# Interface edits in a minibinder against a phage protein

Target, a phage protein: MKKKFTEDQAREIGEKLGIKWDKFDVDQFRRGMDVELEHGSRDALTNVTEDDPLVTGKIALAHLNEFPDYYDRLEKMEKEAEEFWGIEELKIK

Starting binder: SRYTPEEAERIAELVREAARRIPRLSEEDVEAIVRAARRAVREINERGLEAVYRRLSREAPPGLSGRLRPLMLVFLFQAMSIVLAERARR

Co-folded model of the target and the binder:
């Protein structure tokens, strides 16, 4: 329902990007990659990441470098929006 | 971490497109969301993302109703991800 990358896939990408896993762990990065894949594929006809794991990982890393709990905060924000609006269209159809 | 004027405009257009997909939003609601997103991008450029997020996670900016704040933030963060993807592919 939301997982597109395994932990092993995320670890491989993260190591290619130079992640040392000292500020966030591989599962946090994997979650971020799933989120960024979903964001990039909001419209299948205009998928800006083209499901490219390296591009997806670069976006997730950029966000985690802003603050390491980025995806926890994003999840809270998405749940708040869903609660007020009951909107499943915030997710990819 | 800074958005160019072109990127800021792209973010605003993406936010507008996302907001228009919500059937219950009036045209006024959509534009209020877009205006808030434009202001947020300017503030991100000036103060950084964490500071702006911390404030907006607690209260709506002027001109945006409290119920619209969560939608504006979700659409803003989605748009930022898209713009970062476009940048990475250049």
């Amino acid at each position: 329902m939301k997982k597109k990358f395994t932990e092993d896939q995320a670890r491989e990408i993260g190591e290619k990007l130079g992640i040392k896993w000292d500020k966030f762990d591989v599962d946090q990065f994997r979650r971020g990659m799933d989120v960024e894949l979903e964001h990039g594929s909001r419209d299948a006809l205009t998928n800006v990441t083209e499901d490219d794991p390296l591009v997806t990982g670069k976006i997730a890393l950029a966000h985690l470098n802003e603050f390491p709990d980025y995806y926890d905060r994003l999840e809270k924000m998405e749940k708040e929006a869903e609660e007020f609006w009951g909107i499943e269209e915030l997710k990819i159809k | 971490s800074r958005y160019t004027p072109e990127e800021a405009e792209r973010i605003a257009e993406l936010v507008r497109e996302a907001a228009r997909r919500i059937p219950r939003l009036s045209e006024e609601d959509v534009e209020a969301i877009v205006r808030a997103a434009r202001r947020a991008v300017r503030e991100i450029n000036e103060r950084g993302l964490e500071a702006v997020y911390r404030r907006l996670s607690r209260e709506a900016p002027p001109g945006l109703s409290g119920r619209l704040r969560p939608l504006m933030l979700v659409f803003l963060f989605q748009a930022m991800s898209i713009v970062l993807a476009e940048r990475a592919r250049r």

All structures and binding outcomes below are computed predictions, and none has been measured in an assay.

## Contacts along the target's C-terminal half

The first candidate changes binder arginine 69 to tyrosine. The arginine, on helix 4, forms a salt bridge with target Glu80. Set against the starting design, the variant is a weaker predicted binder. Tyr69 finds no lasting partner, and neighbouring binder Pro70 loses contact with Glu80, suggesting that the charge pair helps seat this stretch of helix. The starting sequence remains the working design.

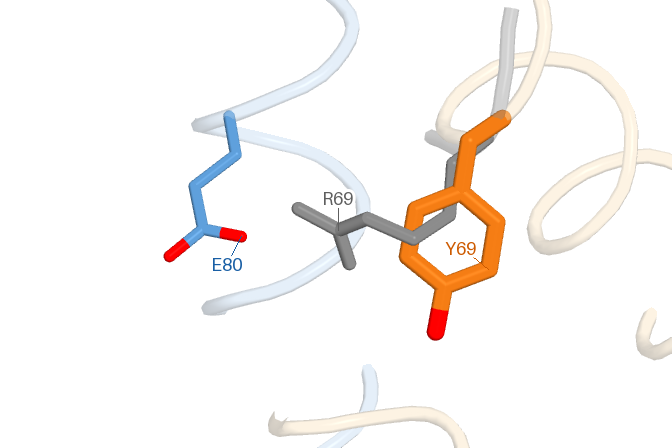
Binder arginine 69 to tyrosine, with the old side chain in gray, the new one in orange and target Glu80 in blue. In every panel, a dashed line is a polar contact in that particular model; the text goes by what most predictions agree on, which may be fewer bonds.

The next edit is isoleucine 22 to asparagine, in a binder loop that rests against target Glu89. Predicted association seems to hold, and the edit is not kept. Asn22 still lies against Glu89 and adds a hydrogen bond to it, so the position appears to accept a polar side chain without profiting from one.

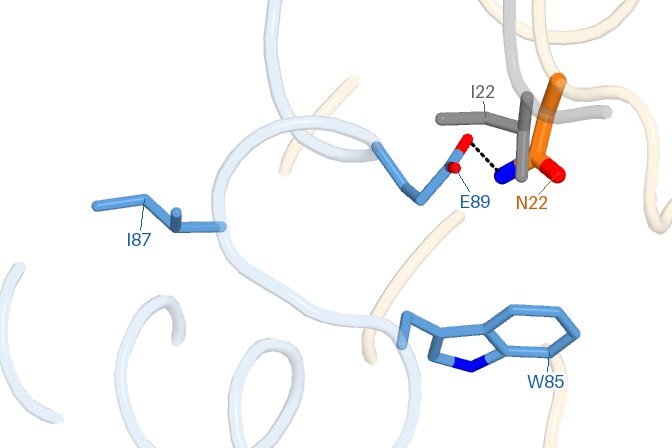
Isoleucine 22 to asparagine, near target Trp85, Ile87 and Glu89.

Leucine 49 to tryptophan enlarges a helix 3 residue that touches target Glu66, Phe67 and Tyr70. Its predicted binding is superior, and it becomes the working design. Trp49 meets the same residues, and its broad ring probably covers this partly aromatic patch more fully. Elsewhere, binder Arg24 and Gln78 gain hydrogen bonds to the target backbone at Phe84 and Leu90, respectively.

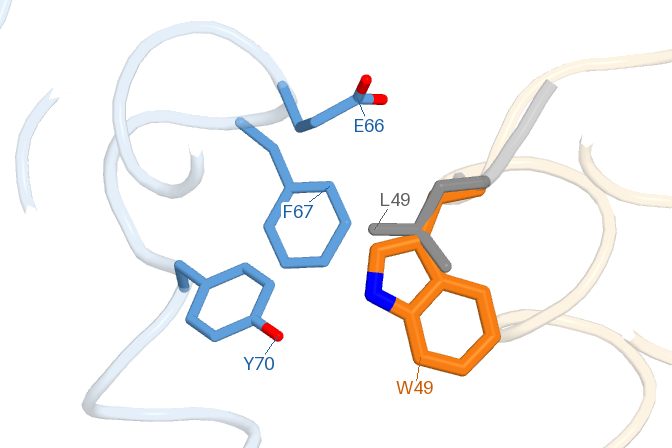
Leucine 49 to tryptophan, beside target Glu66, Phe67 and Tyr70.

Arginine 24 to glutamate is paired with leucine 71 to aspartate. Both original residues lie against target Trp85, and the arginine also bonds to the target's Phe84 backbone and pairs with its Glu89. The prediction is a far worse binder. No reliable arrangement of the complex emerges. Placing acids around an aromatic ring and near a glutamate is plausibly costly, though the share of each edit is unknown.

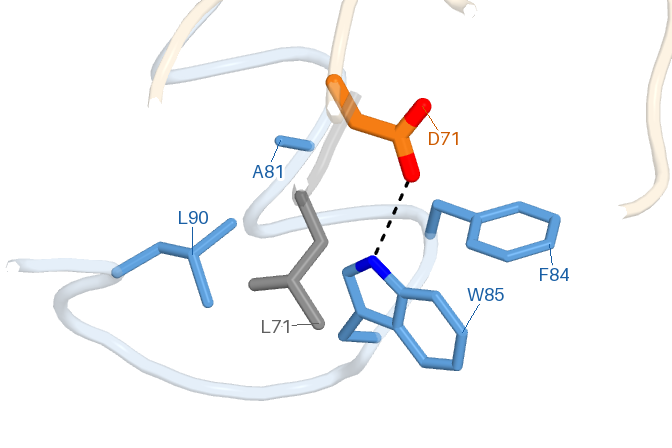
Leucine 71 to aspartate, with target Ala81, Phe84, Trp85 and Leu90.

## The surface around target His39 and Arg42

Serine 81 to tyrosine replaces a small helix 4 residue that hydrogen-bonds to target Glu36, His39 and His63. Relative to the working design, the edit is predicted to be severely detrimental to binding. The binder can no longer be placed with confidence. Serine probably fits a tight polar site where a hydroxyl carried on a bulky ring cannot.

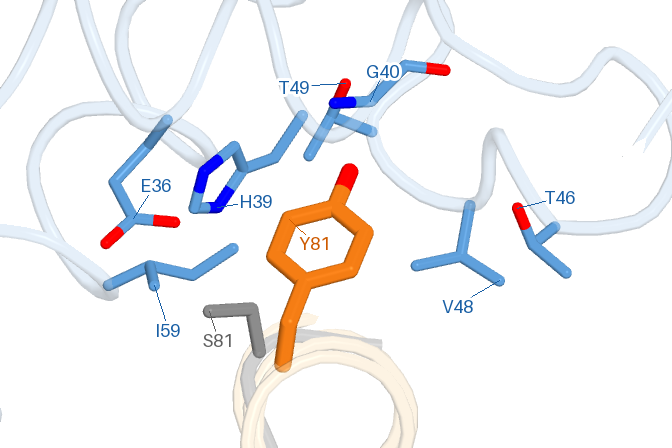
Serine 81 to tyrosine, among target Glu36, His39, Val48 and Ile59.

Isoleucine 82 to glutamate alters the adjacent binder residue, which leans on target Arg42. The modelled complex is about as stable as before, and the edit is not carried forward. Glu82 sits near the like charge of target Asp43, while binder Leu71 and Phe75 gain contact with target Leu90. These effects may offset each other.

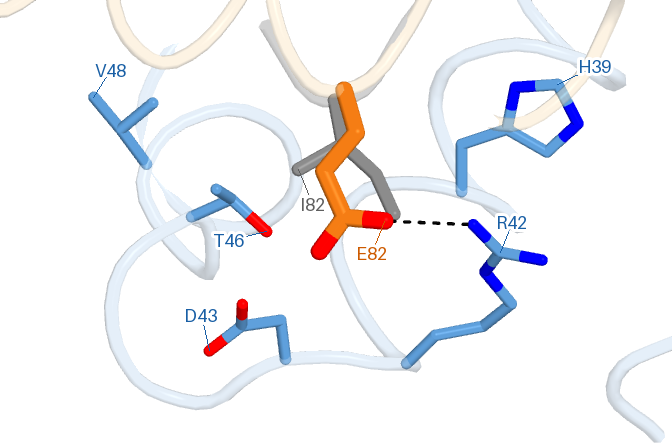
Isoleucine 82 to glutamate, near target His39, Arg42 and Asp43.

Another candidate combines alanine 18 to tryptophan with isoleucine 82 to leucine. Ala18, on helix 1, has no persistent target contact, whereas Ile82 touches target Arg42. The variant is expected to bind more weakly than the working design. Both new residues reach target Thr46, and Trp18 also meets Leu90, but binder Arg24 loses its salt bridge to target Glu89 and binder Trp49 leaves target Tyr70. The new contacts may come at the expense of the existing fit.

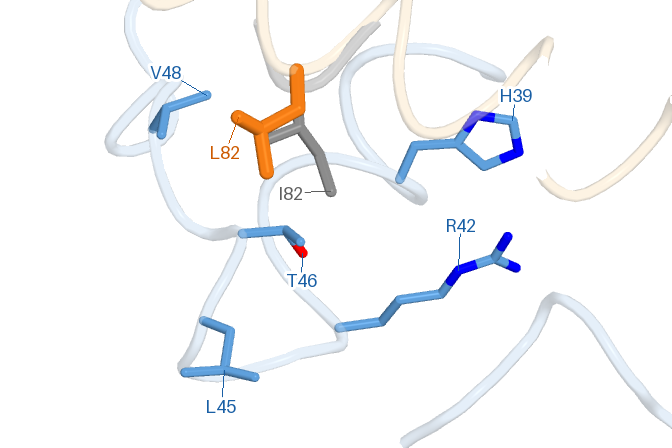
Isoleucine 82 to leucine, near target Arg42, Thr46 and Val48.

## Aromatic patches and the face of binder helix 4

Arginine 24 to glutamate is next combined with tryptophan 49 to leucine. The arginine engages target Phe84, Trp85 and Glu89, and the tryptophan covers target Glu66, Phe67 and Tyr70. With these edits, predicted association deteriorates. Glu24 only grazes Trp85, and Leu49 misses Tyr70. Undoing the earlier gain at position 49 probably explains part of the decline, and the charge reversal may add to it.

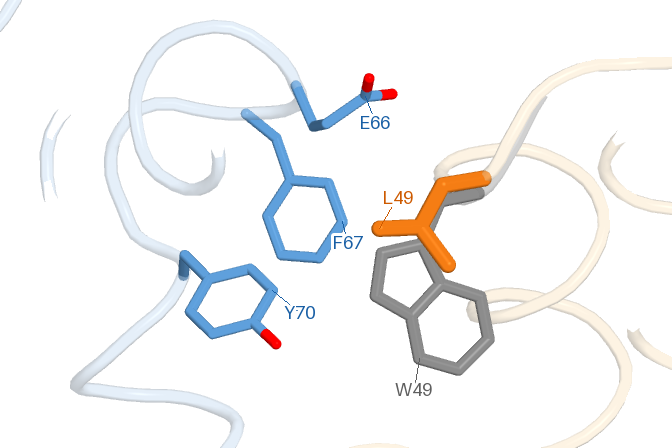
Tryptophan 49 to leucine, beside target Glu66, Phe67 and Tyr70.

Proline 70 to leucine comes with methionine 80 to histidine. The proline sits against target Met77, Glu80 and Ala81, while the methionine brushes target His63 and Tyr70. Computed binding is inferior to that of the working design. Leu70 keeps the proline's partners and His80 settles against His63, but binder Arg2 loses its salt bridge to target Glu66, and binder Ile22 changes partners. The local contacts do not explain the decline.

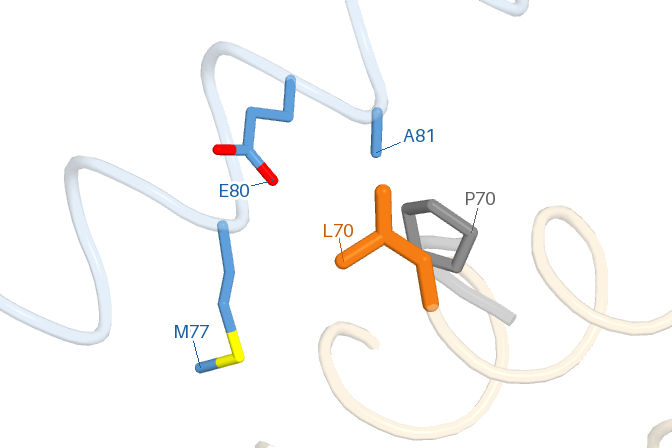
Proline 70 to leucine, against target Met77, Glu80 and Ala81.

Glutamine 78 to isoleucine is tried with arginine 89 to glutamate. The glutamine touches target His39 and bonds to the target's Leu90 backbone, and the arginine pairs with target Glu50. The result is a worse predicted binder. Ile78 retains only the His39 contact, and binder Glu89 has no steady partner. The loss of either polar interaction could be responsible.

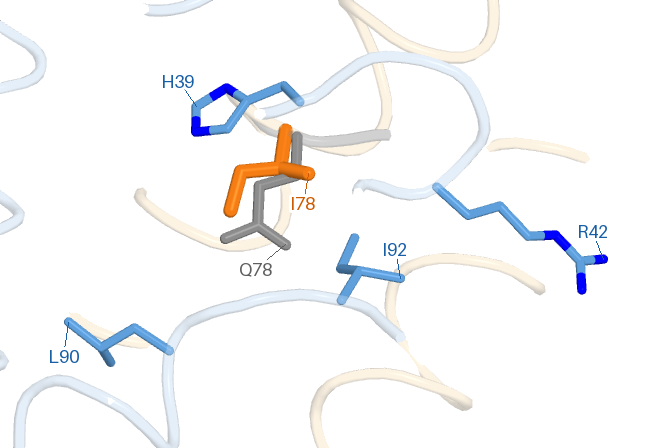
Glutamine 78 to isoleucine, with target His39, Arg42 and Leu90.

Arginine 24 to tryptophan accompanies arginine 69 to lysine. Binder Arg24 contacts target Phe84, Trp85 and Glu89, and binder Arg69 pairs with target Glu80. Together the edits are expected to be strongly detrimental to binding. The predicted complex is too uncertain to assign contacts. Tryptophan removes a positive charge and lysine offers a shorter reach, so both salt bridges may suffer.

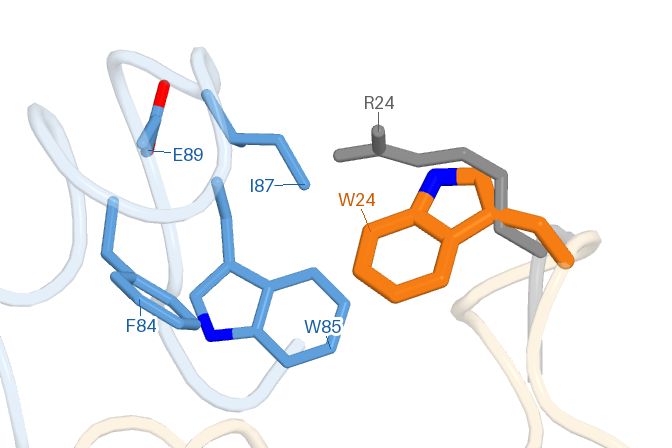
Arginine 24 to tryptophan, near target Phe84, Trp85 and Glu89.

Leucine 84 to aspartate changes a helix 4 residue that rests on target Ile59. When the edit is modelled, the complex is destabilized. Asp84 gives up Ile59 and hydrogen-bonds to target His63, while binder Ser81 loses its own bond to that histidine. The acid appears to sacrifice a hydrophobic contact and compete for the serine's partner.

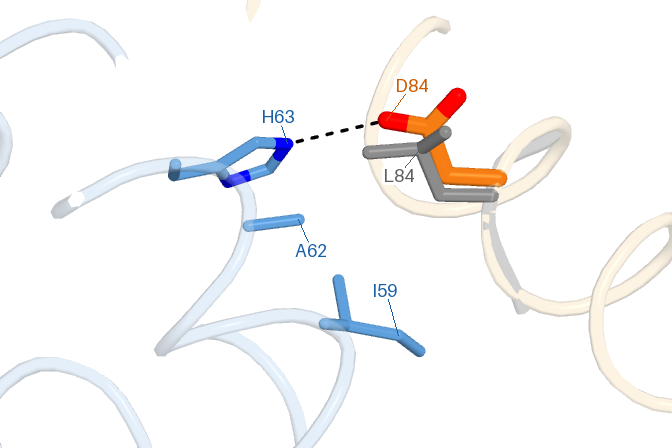
Leucine 84 to aspartate, beside target Ile59, Ala62 and His63.

Arginine 67 to methionine is joined by glutamate 86 to glycine. The arginine lies against target Phe84 and Trp85, its backbone bonded to the latter, and the glutamate touches target Val48. The variant is predicted to be roughly equivalent to the working design and is not adopted. Met67 keeps the Phe84 contact and the backbone bond, while binder Gly86 has no lasting contact. That bond needs no particular side chain, which may explain the tolerance.

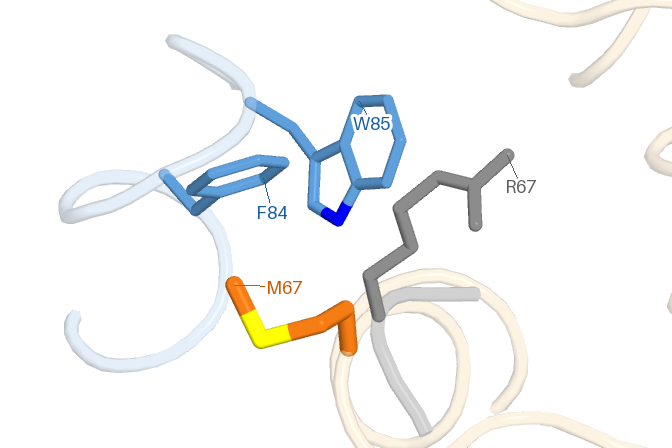
Arginine 67 to methionine, against target Phe84 and Trp85.

Leucine 71 to tryptophan enlarges another binder residue touching target Trp85. With this edit, modelled association weakens. Trp71 keeps that contact and adds target Ala81, but binder Ile22 leaves Trp85 and binder Arg24 loses its bond to the target's Phe84 backbone. The larger ring probably crowds the loop carrying these residues.

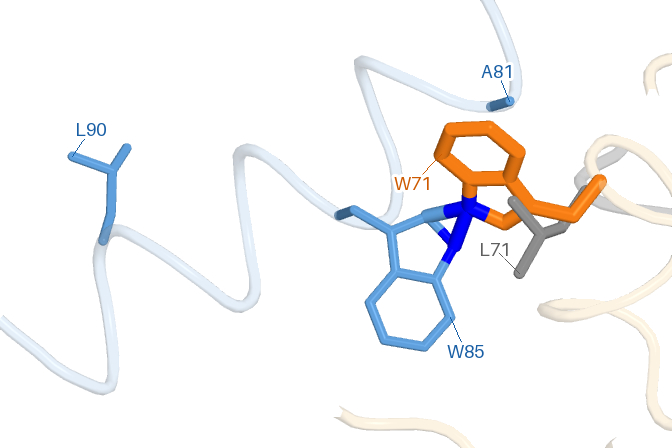
Leucine 71 to tryptophan, with target Ala81, Trp85 and Leu90.

## Target His39, Arg42 and Glu66

Arginine 2 to valine is combined with serine 81 to tyrosine. The arginine forms a salt bridge with target Glu66, and the serine bonds to target Glu36, His39 and His63. Predicted binding is far inferior to that of the working design. No dependable binding geometry is found. The tyrosine has the same effect alone, so this candidate says little about position 2.

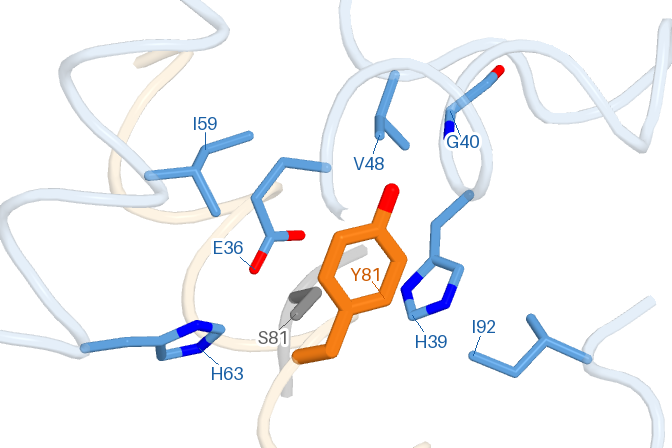
Serine 81 to tyrosine, among target Glu36, His39 and His63.

Leucine 14 to alanine is paired with glutamine 78 to glutamate. The leucine, on helix 1, only skims target Arg42, and the glutamine contacts target His39 and the Leu90 backbone. The prediction is a better binder, and both edits enter the working design. Binder Glu78 stays against His39 and trades the backbone bond for a salt bridge with Arg42, while Ala14 makes no steady contact. The charge pair is a plausible cause, although the smaller alanine may also give Arg42 room.

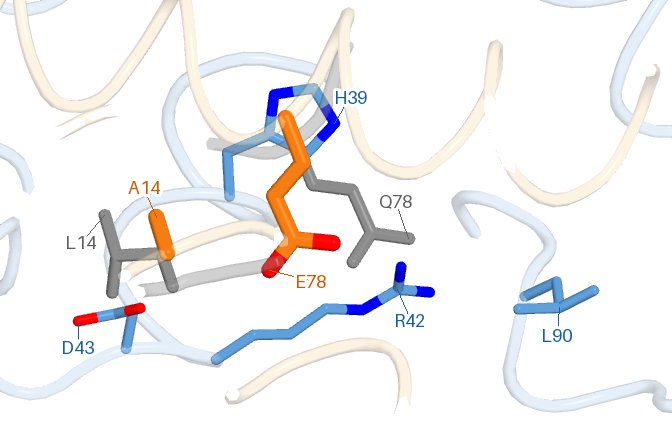
Glutamine 78 to glutamate and leucine 14 to alanine, near target His39, Arg42, Asp43 and Leu90.

Glutamate 50 to arginine comes with alanine 85 to methionine. The glutamate touches target Phe67 and pairs with target Arg73, while the alanine scarcely reaches target Thr46, Val48 and Ile59. The combination is predicted to benefit binding and becomes the working design. Arg50 keeps Phe67 and exchanges the salt bridge for a hydrogen bond to the target's Glu66 backbone. Met85 nestles against target His39, Gly40 and Ile59, apparently filling space that alanine leaves empty. Either edit, or both, could supply the gain.

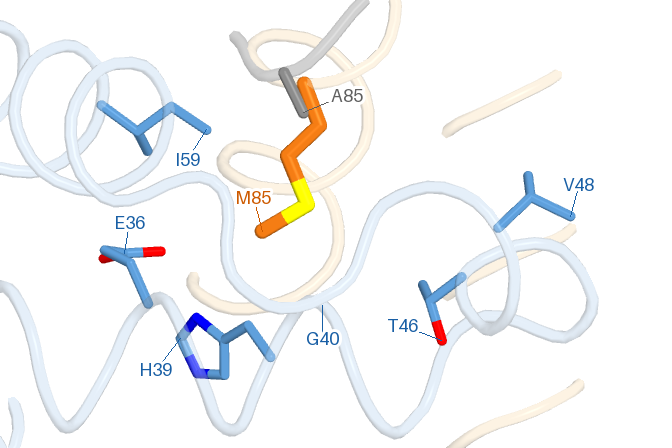
Alanine 85 to methionine, among target His39, Gly40, Val48 and Ile59.

Proline 70 to leucine is tried with glutamate 78 to arginine. The proline contacts target Met77, Glu80 and Ala81, and the glutamate touches target His39 and pairs with Arg42. In the prediction, the complex is greatly destabilized. Leu70 keeps the same neighbours. Binder Arg78 abandons Arg42 for a salt bridge with target Glu78 and a bond to the Leu90 backbone, and binder Arg69 separates from target Glu80. The lost charge pairs may outweigh the new one, but neither edit is tested alone.

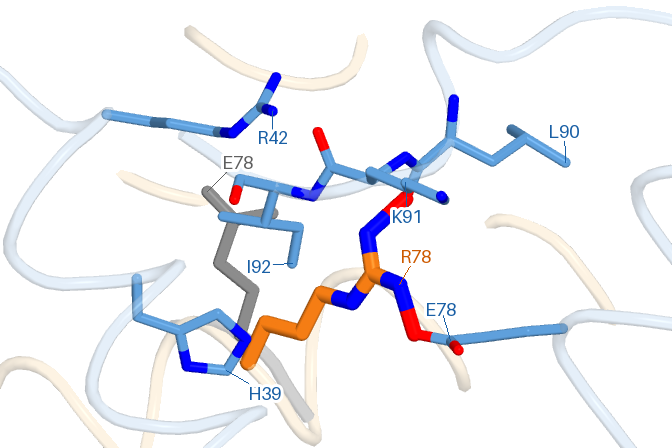
Binder glutamate 78 to arginine, with target His39, Arg42, Glu78 and Leu90.

## The whole interface

The best design carries leucine 14 to alanine, leucine 49 to tryptophan, glutamate 50 to arginine, glutamine 78 to glutamate and alanine 85 to methionine. It is predicted to bind far better than the starting design, with a confidently modelled interface.

Final binder: SRYTPEEAERIAEAVREAARRIPRLSEEDVEAIVRAARRAVREINERGWRAVYRRLSREAPPGLSGRLRPLMLVFLFEAMSIVLMERARR

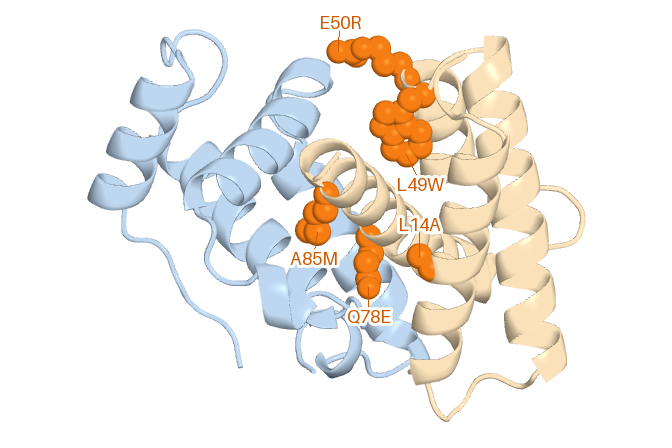
The final complex, with the target in pale blue, the binder in pale orange and side chains that differ from the start as orange spheres.

The predictions favor an interface carried by binder helix 4. Its Pro70, Leu73, Val74 and Phe77 form a nonpolar face along the target helix from Tyr70 to Ala81. Polar residues flank this face: arginine at 69 for target Glu80, glutamate at 78 for target Arg42, and a small serine at 81 for target Glu36, His39 and His63. Beyond them, hydrophobic leucine at 84 and methionine at 85 cover target Ile59. On helix 3, a large aromatic residue at 49 is favored against target Phe67, with arginine beside it at 50. Of the retained edits, only Trp49 is supported in isolation.

The predictions also favor preserving binder Arg24, Leu25, Leu68 and Leu71 around target Trp85, while positions 22, 67 and 86 tolerate the changes tried. They disfavor tyrosine at 81 especially, along with tyrosine at 69, tryptophan at 71 and aspartate at 84. Every pair of edits that replaces binder Arg24 or Pro70 also lowers predicted binding. Added contacts alone are a poor guide, since several candidates gain them while disturbing interactions elsewhere.